Shaping a minibinder against a HipA N-terminal domain protein

The surface this binder covers is a short stretch of helix and the loops that follow it, where exposed leucines and a methionine lie among acidic side chains. It belongs to a HipA N-terminal domain-containing protein from an unclassified Halomonas, and the sequence shown may be just one domain of that protein. The binder is a 71-residue miniprotein that faces it with a four-stranded sheet.

Target sequence: MLTVQAFHHGQWHDAAELVIEHPEQGRRGPARLGYITDYALEWLDHDDEYACSLRLPIELMNLHQSPRWFAFLDDIMPSGASRRYWVTQLGISALNEAEQDYALLAKGTIAPVGNLRREH

Starting binder: PIEVTELKRRPNLILFRVDFVSEDGVNRTRRAGAVRNKDDPSGKDYFLQVSPTSPNDQVDIFAAIRAYLAQ

Computed backbone of the complex, before any changes:
């Protein structure tokens, strides 16, 4: 289980838990996302500003499910030259692309973009 | 007495503010949510959640929310 953090009011907040059941499938594999209860109770009435994505509204006791990784994860992961650098630094060049996808995601906030990141 | 105020409503989810006097005599405010039980064919059963509070206050808060929902 991986934690997604959101930046609001000058600090990072734990917003959601991300579950990747099949890490060997990489970003083409399924994903589930559930908002942390206290975060949801605090911000549910301001959904458009505080959700992880406009397609992933804040919910209680309910998981967003997708047959592939959520698109916002591409925004918080290294790509291009940054991805190549981190693959080398983490010593994961021998892993296939799908296995590298998960390893990079699980290492956390390597290349944060916008107001979202994955907690390490 | 517990004051239940509806903050936001969606088809399957209602957000509340609850104002109450806790078991220790202190005025407190909490946020709470009611999520419709999709497995209940009557459509009237809800799962309830509340921000951290004592177990006794939680029981009272949930009872007040269920009374509100029954109106």
């Amino acid at each position: 289980m991986l934690t997604v953090q959101a930046f609001h009011h000058g600090q990072w907040h734990d917003a959601a838990e991300l579950v990747i059941e099949h890490p060997e499938q990489g970003r083409r594999g399924p994903a589930r996302l559930g908002y942390i209860t206290d975060y949801a109770l605090e911000w549910l009435d301001h959904d458009d500003e505080y959700a992880c994505s406009l397609r992933l509204p804040i919910e209680l006791m309910n998981l967003h499910q997708s047959p592939r990784w959520f698109a916002f994860l591409d925004d918080i992961m290294p790509s291009g030259a940054s991805r190549r650098y981190w693959v080398t630094q983490l010593g994961i060049s021998a892993l296939n692309e799908a296995e590298q996808d998960y390893a990079l995601l699980a290492k956390g906030t390597i290349a944060p973009v916008g107001n979202l990141r994955r907690e390490h | 007495p517990i004051e239940v105020t509806e903050l936001k409503r969606r088809p399957n989810l209602i957000l509340f503010r609850v104002d109450f006097v806790s078991e220790d005599g202190v005025n407190r405010t909490r946020r709470a949510g009611a999520v419709r039980n999709k497995d209940d064919p009557s459509g009237k059963d809800y799962f309830l959640q509340v921000s951290p509070t004592s177990p006794n206050d939680q029981v009272d808060i949930f009872a007040a929310i269920r009374a509100y929902l029954a109106q």

All the structures and binding effects described here are computed predictions, and none has been measured. Each step makes a pair of mutations in the current lead, the best design so far, and is compared with it.

Step 1 changes the binder's Leu13 to Lys and Arg31 to Trp. Leu13, on the second strand, rests against the target's Leu44 and Leu60. Arg31, on the third, lies along the target's Leu41 and Glu42, hydrogen bonds to their backbone and forms a salt bridge with Asp45. The variant ranks far lower, and no reliable pose emerges. Tryptophan cannot replace that salt bridge, which may matter, though the lysine could also be responsible.

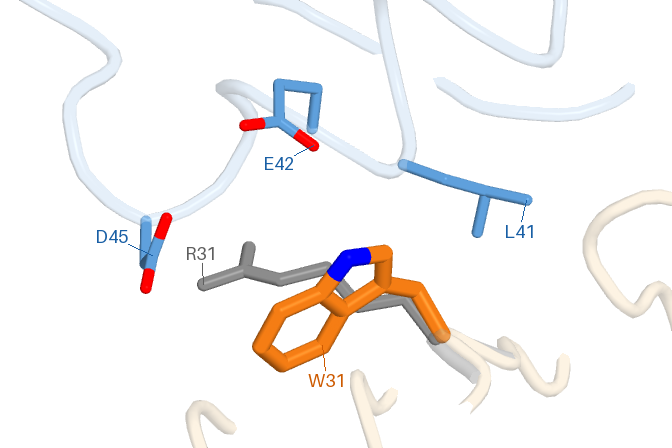
Arg31 to Trp, laid onto the starting pose near the target's Leu41, Glu42 and Asp45, with the old side chain gray, the new one orange and target residues blue. Throughout, dashed lines are the polar contacts of just the one model drawn; the description keeps to bonds found in a majority of the models.

Step 2 takes Leu15 to Tyr and Ala32 to Gly. Leu15, on the second strand, sits against the target's Leu41, Leu44 and Asp45, while Ala32, on the third, only grazes Leu41. The pair is predicted to weaken binding, and the binder's placement becomes uncertain. A tyrosine ring may be too large for this spot, and glycine tends to destabilize a strand.

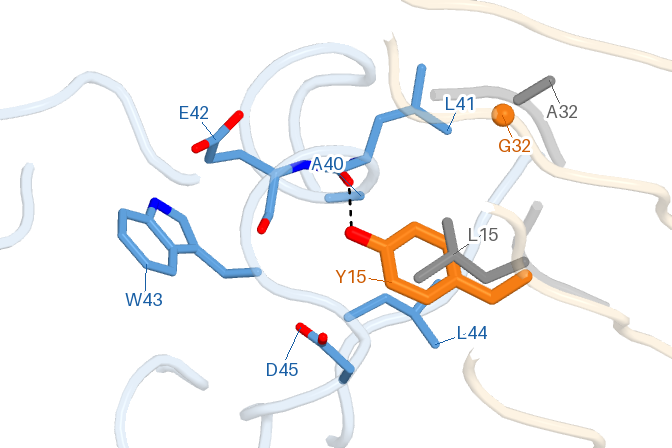
Leu15 to Tyr and Ala32 to Gly, with the target's stretch from Ala40 to Asp45.

In step 3, Lys8 goes to Arg and Arg31 to Ala. Lys8, on the first strand, touches the target's Leu44 and Asp45, and Arg31 has its bonds to Leu41, Glu42 and Asp45. This design ranks much lower, with no dependable pose. The first mutation keeps its charge, so the likelier cost is alanine's lack of both reach and charge at an acidic helix end.

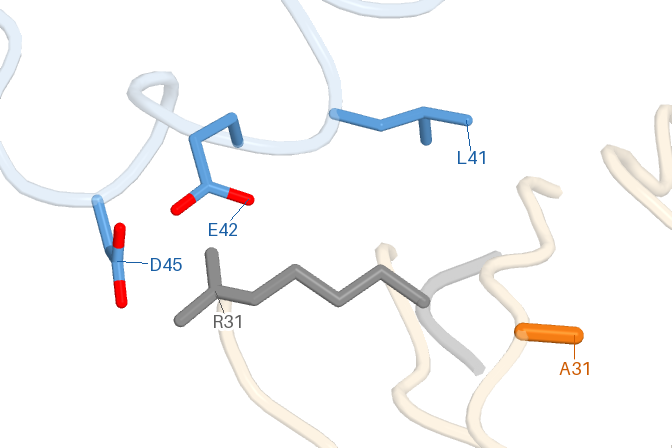
Arg31 to Ala, overlaid on the starting pose beside the target's Leu41, Glu42 and Asp45.

Step 4 combines Arg10 to Leu with Leu15 to Tyr. The binder's Arg10 reaches from the first strand to touch the target's Leu44, form salt bridges with Asp47 and Glu59, and hydrogen bond to the backbone of Ile58. Leu15 meets Leu41, Leu44 and Asp45. Predicted binding weakens sharply, and the complex cannot be modelled with confidence. Leucine can make none of the arginine's polar bonds, which probably adds to any trouble from the tyrosine.

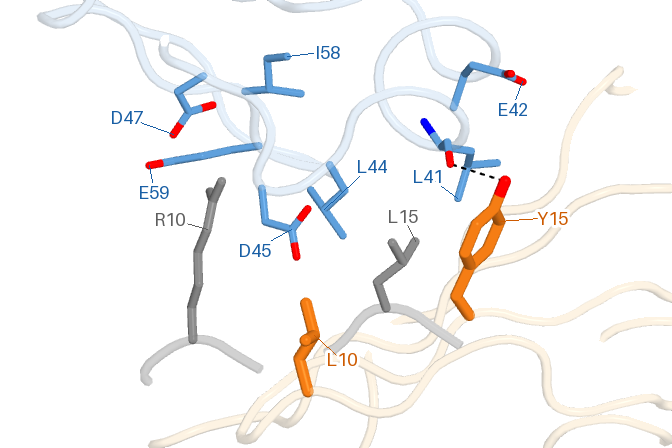
Arg10 to Leu and Leu15 to Tyr, among target residues including Leu41, Leu44, Asp47, Ile58 and Glu59.

Step 5 turns Leu13 to Gln and Arg31 to Lys. The leucine lies on the target's Leu44 and Leu60, and the arginine engages Leu41, Glu42 and Asp45. The result ranks higher and becomes the current lead, carrying both mutations forward. Gln13 now lies against the target's Glu59 and Leu60 and hydrogen bonds to the Leu60 backbone. Lys31 keeps only the contact with Leu41, and Arg10 loses its salt bridge to Glu59. Glutamine's amide suits an exposed loop backbone and may outweigh those losses, but neither mutation is tested alone.

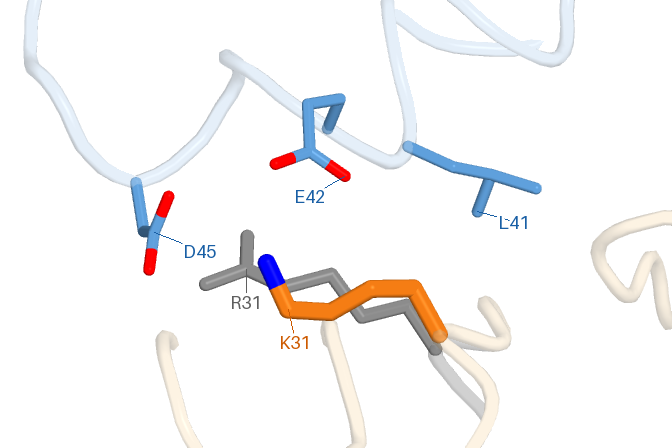
Arg31 to Lys, next to the target's Leu41, Glu42 and Asp45.

Step 6 brings Gln13 to Tyr and Gln49 to His. Gln13 holds the target's loop at Glu59 and Leu60, and Gln49, on the fourth strand, touches Thr37 and Met61. The design falls far lower in rank and has no trustworthy pose. Both mutations trade a flexible amide for a rigid ring, and the tyrosine may be unable to keep the backbone hydrogen bond.

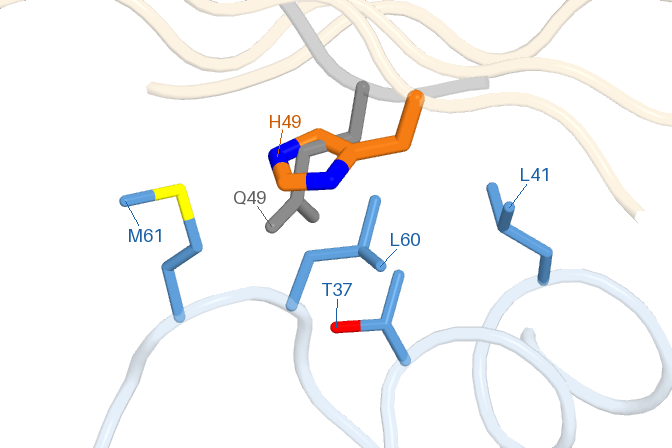
Gln49 to His, with the target's Thr37, Leu41, Leu60 and Met61.

Step 7 changes Phe47 to Tyr and Pro52 to Lys. The binder's Phe47, on the fourth strand, leans on the target's Met61, and Pro52, in a loop, meets Asp38. The ranking is essentially unchanged, so neither mutation is kept. Tyr47 preserves the Met61 contact, Lys52 hardly reaches Asp38, and Arg10 picks up a salt bridge to the target's Asp48. The methionine seems content with either ring, and a positive charge near Asp38 brings no evident gain.

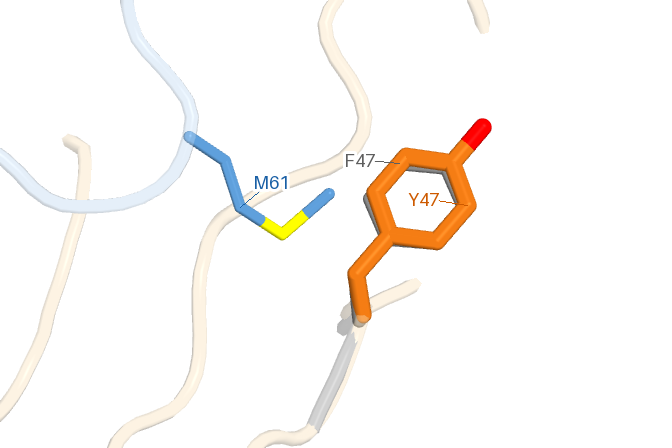
Phe47 to Tyr, beside the target's Met61.

For step 8, Gly33 goes to Met and Ser51 to Asp. Gly33, on the third strand, only brushes the target's Leu41 and Leu60, and Ser51, in a loop, makes similarly faint contact with Asp38 and Leu41. These mutations are predicted to weaken binding greatly, leaving the pose unresolved. The glycine may provide room for the target's leucines that methionine would take away, while the new aspartate could repel Asp38.

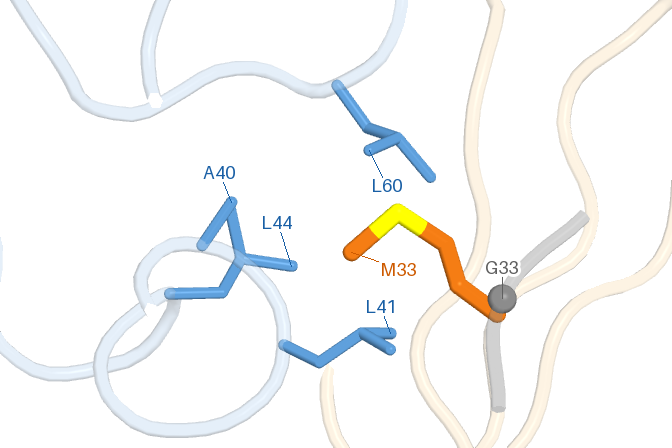
Gly33 to Met, with the target's Ala40, Leu41, Leu44 and Leu60.

Step 9 pairs Arg10 to Glu with Val35 to Tyr. In the current lead, Arg10 touches the target's Leu44 and hydrogen bonds to the backbone of Leu44 and Ile58. Val35, on the third strand, sits against Leu60 and Met61. The variant ranks far lower. Glu10 scarcely touches Leu44, while Tyr35 keeps the valine's contacts and adds the target's Asn62. Elsewhere, the binder's Lys8 gains a hydrogen bond to the Leu44 backbone, Lys31 a salt bridge to Asp45, and Gln49 a hydrogen bond to Thr37. These do not compensate, plausibly because glutamate cannot donate arginine's hydrogen bonds and brings negative charge to an acidic surface.

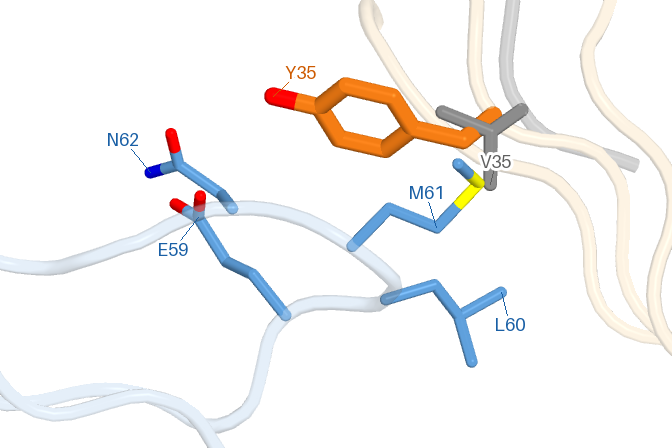
Val35 to Tyr, facing the target's Glu59, Leu60, Met61 and Asn62.

Step 10 takes Leu15 to Met and Lys31 to Leu. Both original side chains touch the target's Leu41, and Leu15 also meets Leu44 and Asp45. A much lower rank follows, with no clear binding pose. Leucine at 31 removes a positive charge near the target's Glu42 and Asp45, and the longer methionine may fit poorly at 15.

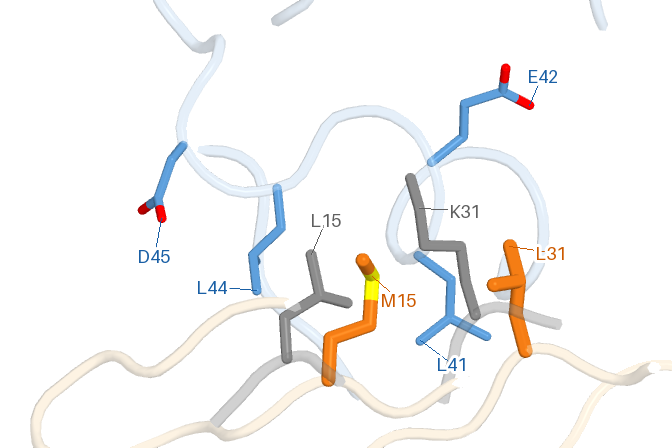
Leu15 to Met and Lys31 to Leu, with the target's Leu41, Glu42, Leu44 and Asp45.

In step 11, Gln13 to Tyr comes with Gln49 to Ser. These glutamines contact the target's Glu59 and Leu60, and its Thr37 and Met61, respectively. Again the mutations are predicted to weaken binding substantially, and the pose is unreliable. Tyr13 has now fared badly with two different partners, which casts suspicion on it, although both variants also give up Gln49.

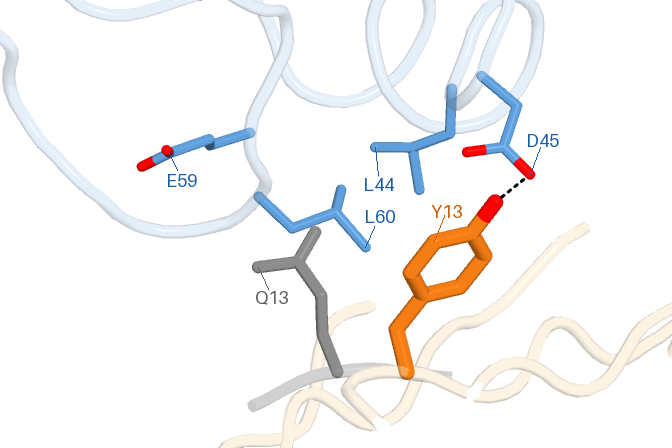
Gln13 to Tyr, near the target's Leu44, Asp45, Glu59 and Leu60.

Step 12 changes Leu7 to Tyr and Leu15 to Val. Leu7, on the first strand, just grazes the target's Asp45, and Leu15 lies against Leu41, Leu44 and Asp45. The design ranks far lower and cannot be placed with confidence. Valine branches right beside the backbone, which might be awkward here, or the tyrosine might crowd Asp45. There are no dependable contacts to decide between them.

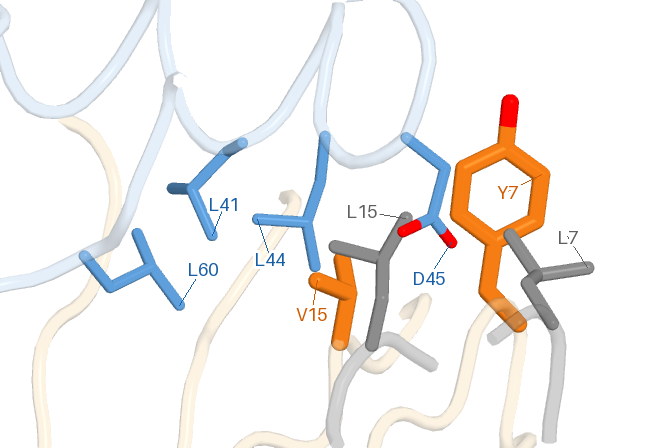
Leu7 to Tyr and Leu15 to Val, with the target's Leu41, Leu44, Asp45 and Leu60.

Step 13 makes Arg10 to Val and Val50 to Ile. Arg10 links the backbone of the target's Leu44 and Ile58, whereas Val50, on the fourth strand, has only slight contact with Leu41. Predicted binding is much weaker, and no convincing pose is found. The mutation at 50 is mild, so the loss of arginine is the stronger suspect. Leucine, glutamate and valine at 10 all lack its positive charge and hydrogen bond donors.

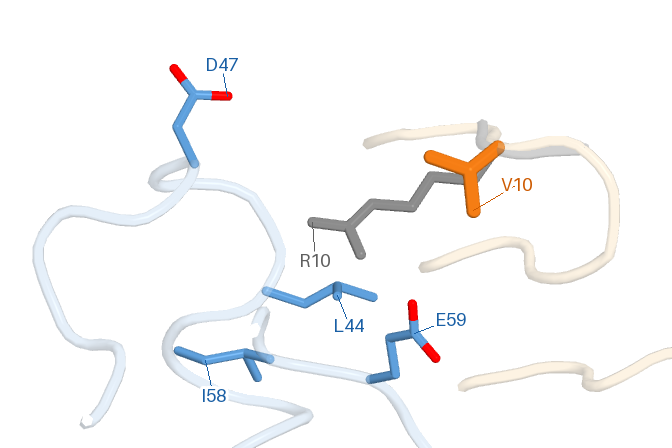
Arg10 to Val, with the target's Leu44, Asp47, Ile58 and Glu59.

Step 14 turns Leu15 to Ile and Lys31 to Arg. Leu15 contacts the target's Leu41, Leu44 and Asp45, and Lys31 contacts Leu41. This variant ranks far below the current lead. Ile15 keeps Leu41 and Leu44 but trades Asp45 for Leu60, and Arg31 adds a salt bridge to Glu42. The binder's Arg10 also gains a salt bridge to Asp45, and Gln49 a hydrogen bond to Thr37. The contacts look favorable and do not explain the drop.

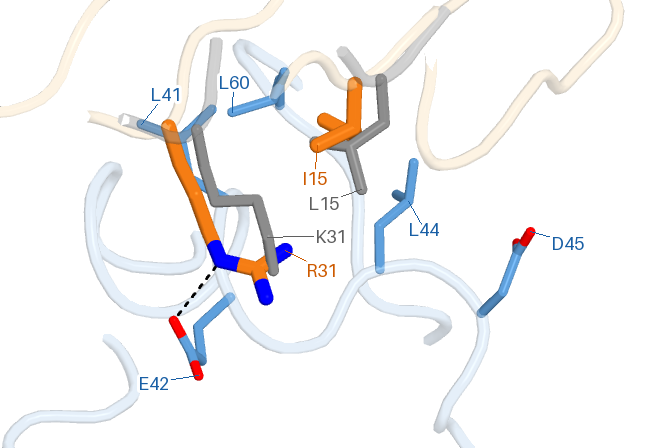
Leu15 to Ile and Lys31 to Arg, with the target's Leu41, Glu42, Leu44, Asp45 and Leu60.

Step 15 combines Leu15 to Glu and Lys31 to Trp, replacing two side chains that meet the target's Leu41, the first of which also touches Leu44 and Asp45. Together they are predicted to weaken binding severely, and the pose is left in doubt. Glutamate would put a negative charge by leucines and an aspartate, and tryptophan removes a positive one, so charge may work against both.

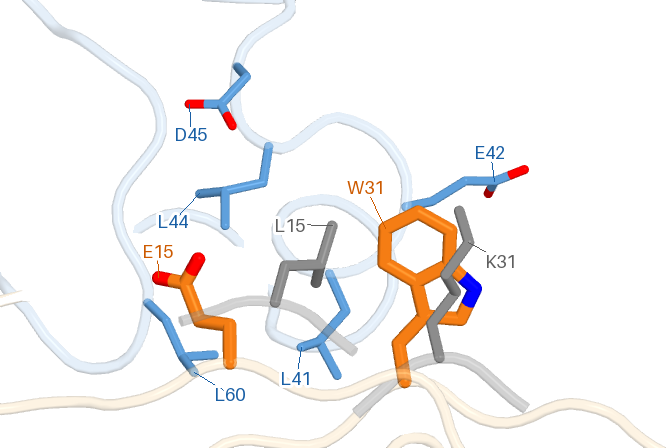
Leu15 to Glu and Lys31 to Trp, near the target's Leu41, Glu42, Leu44, Asp45 and Leu60.

Step 16 changes Gln13 to His and Pro52 to Leu. Gln13 touches the target's Glu59 and bonds to the Leu60 backbone, and Pro52 rests on Asp38. The rank is much lower, without a credible pose. Histidine can form hydrogen bonds but may lack glutamine's geometry. Losing the proline could also loosen its loop, although lysine there was tolerated in step 7.

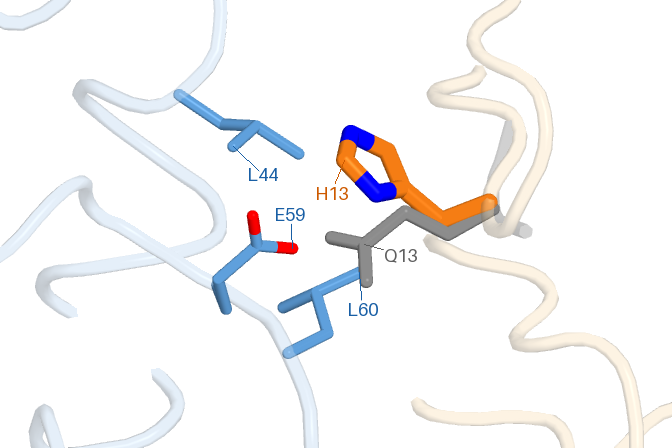
Gln13 to His, beside the target's Leu44, Glu59 and Leu60.

Step 17 takes Leu15 to Ala and Phe47 to Tyr. Leu15 spans the target's Leu41, Leu44 and Asp45, and Phe47 lies on Met61. The pair is predicted to strengthen binding, and both mutations enter the new current lead. Ala15 keeps Leu44 and Asp45 but lets go of Leu41, while Tyr47 stays on Met61. The binder's Leu7 now rests on Asp45, and Arg10 leaves Leu44, lies against the target's Asp47 and regains its salt bridge to Glu59. Gln49 loses Thr37. Since Tyr47 was part of a neutral pair in step 7, alanine is the likelier contributor, though it is not isolated. Its small size may let the sheet settle better against the target.

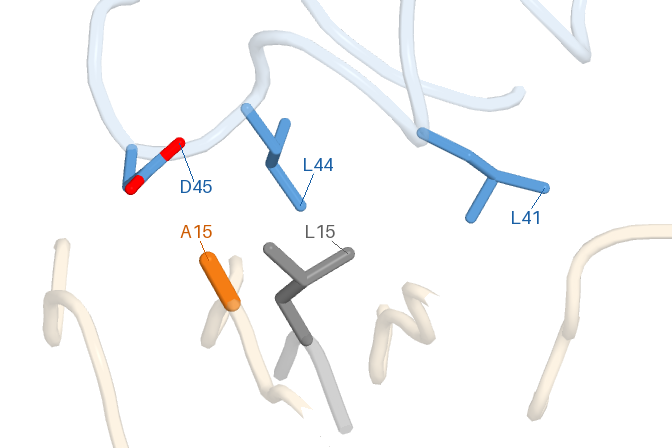
Leu15 to Ala, with the target's Leu41, Leu44 and Asp45.

In step 18, Gln13 goes to Lys and Ile14 to Tyr. Gln13 has its hold on the target's Glu59 and Leu60, and its strand neighbor Ile14 hardly touches Leu44. The design ranks far lower, with no secure pose, and the current lead stands. Lysine might seem a good partner for Glu59, but it may not reproduce the amide's fit to the backbone. The bulky tyrosine could contribute too.

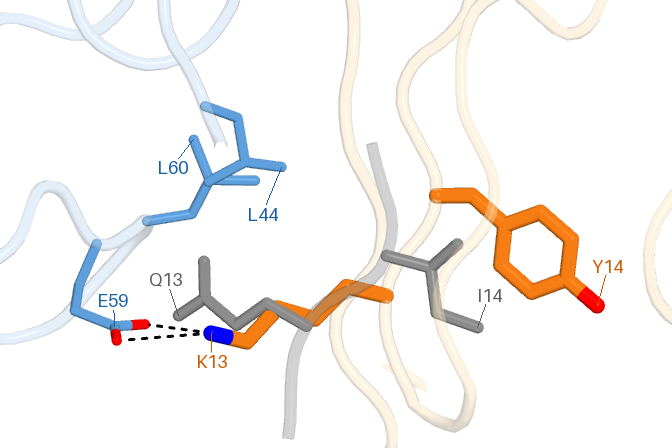
Gln13 to Lys and Ile14 to Tyr, with the target's Leu44, Glu59 and Leu60.

The best design overall is the one from step 17, which carries Leu13 to Gln, Leu15 to Ala, Arg31 to Lys and Phe47 to Tyr. It ranks far higher than the starting binder, and its interface is predicted with confidence.

Final binder: PIEVTELKRRPNQIAFRVDFVSEDGVNRTRKAGAVRNKDDPSGKDYYLQVSPTSPNDQVDIFAAIRAYLAQ

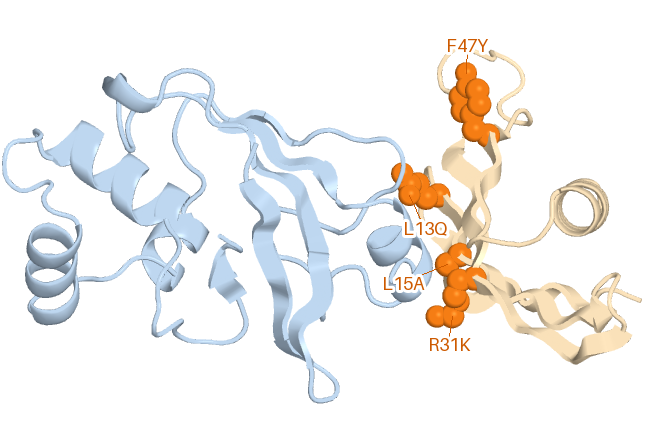
The whole final complex, with the target pale blue, the binder pale orange and the side chains that differ from the start as orange spheres.

Against this target, the predictions favor positive side chains facing the acidic residues. In the final model, the binder's Arg10 forms salt bridges with the target's Asp47 and Glu59 and hydrogen bonds to the Ile58 backbone. Lys8 also pairs with Asp47, while Lys31 lies along Leu41 and engages Glu42 through a salt bridge and a backbone hydrogen bond. Position 13 does best with glutamine, bonded to the backbone of the target's Leu60.

Around the target's hydrophobic residues, the predictions favor modest bulk: alanine at binder position 15 against Leu44, glycine at 33, and valine at 35 against Leu60 and Met61. An aromatic ring at 47 and glutamine at 49 also cover Met61, with Leu7 and Pro52 meeting the target's Asp45 and Asp38 at the edges. The choices to avoid, bearing in mind that all were tried in pairs, are replacing Arg10, removing the positive charge at 31, putting a ring or lysine at 13, adding bulk at 15 or 33, and bringing new acidic side chains to this already acidic surface.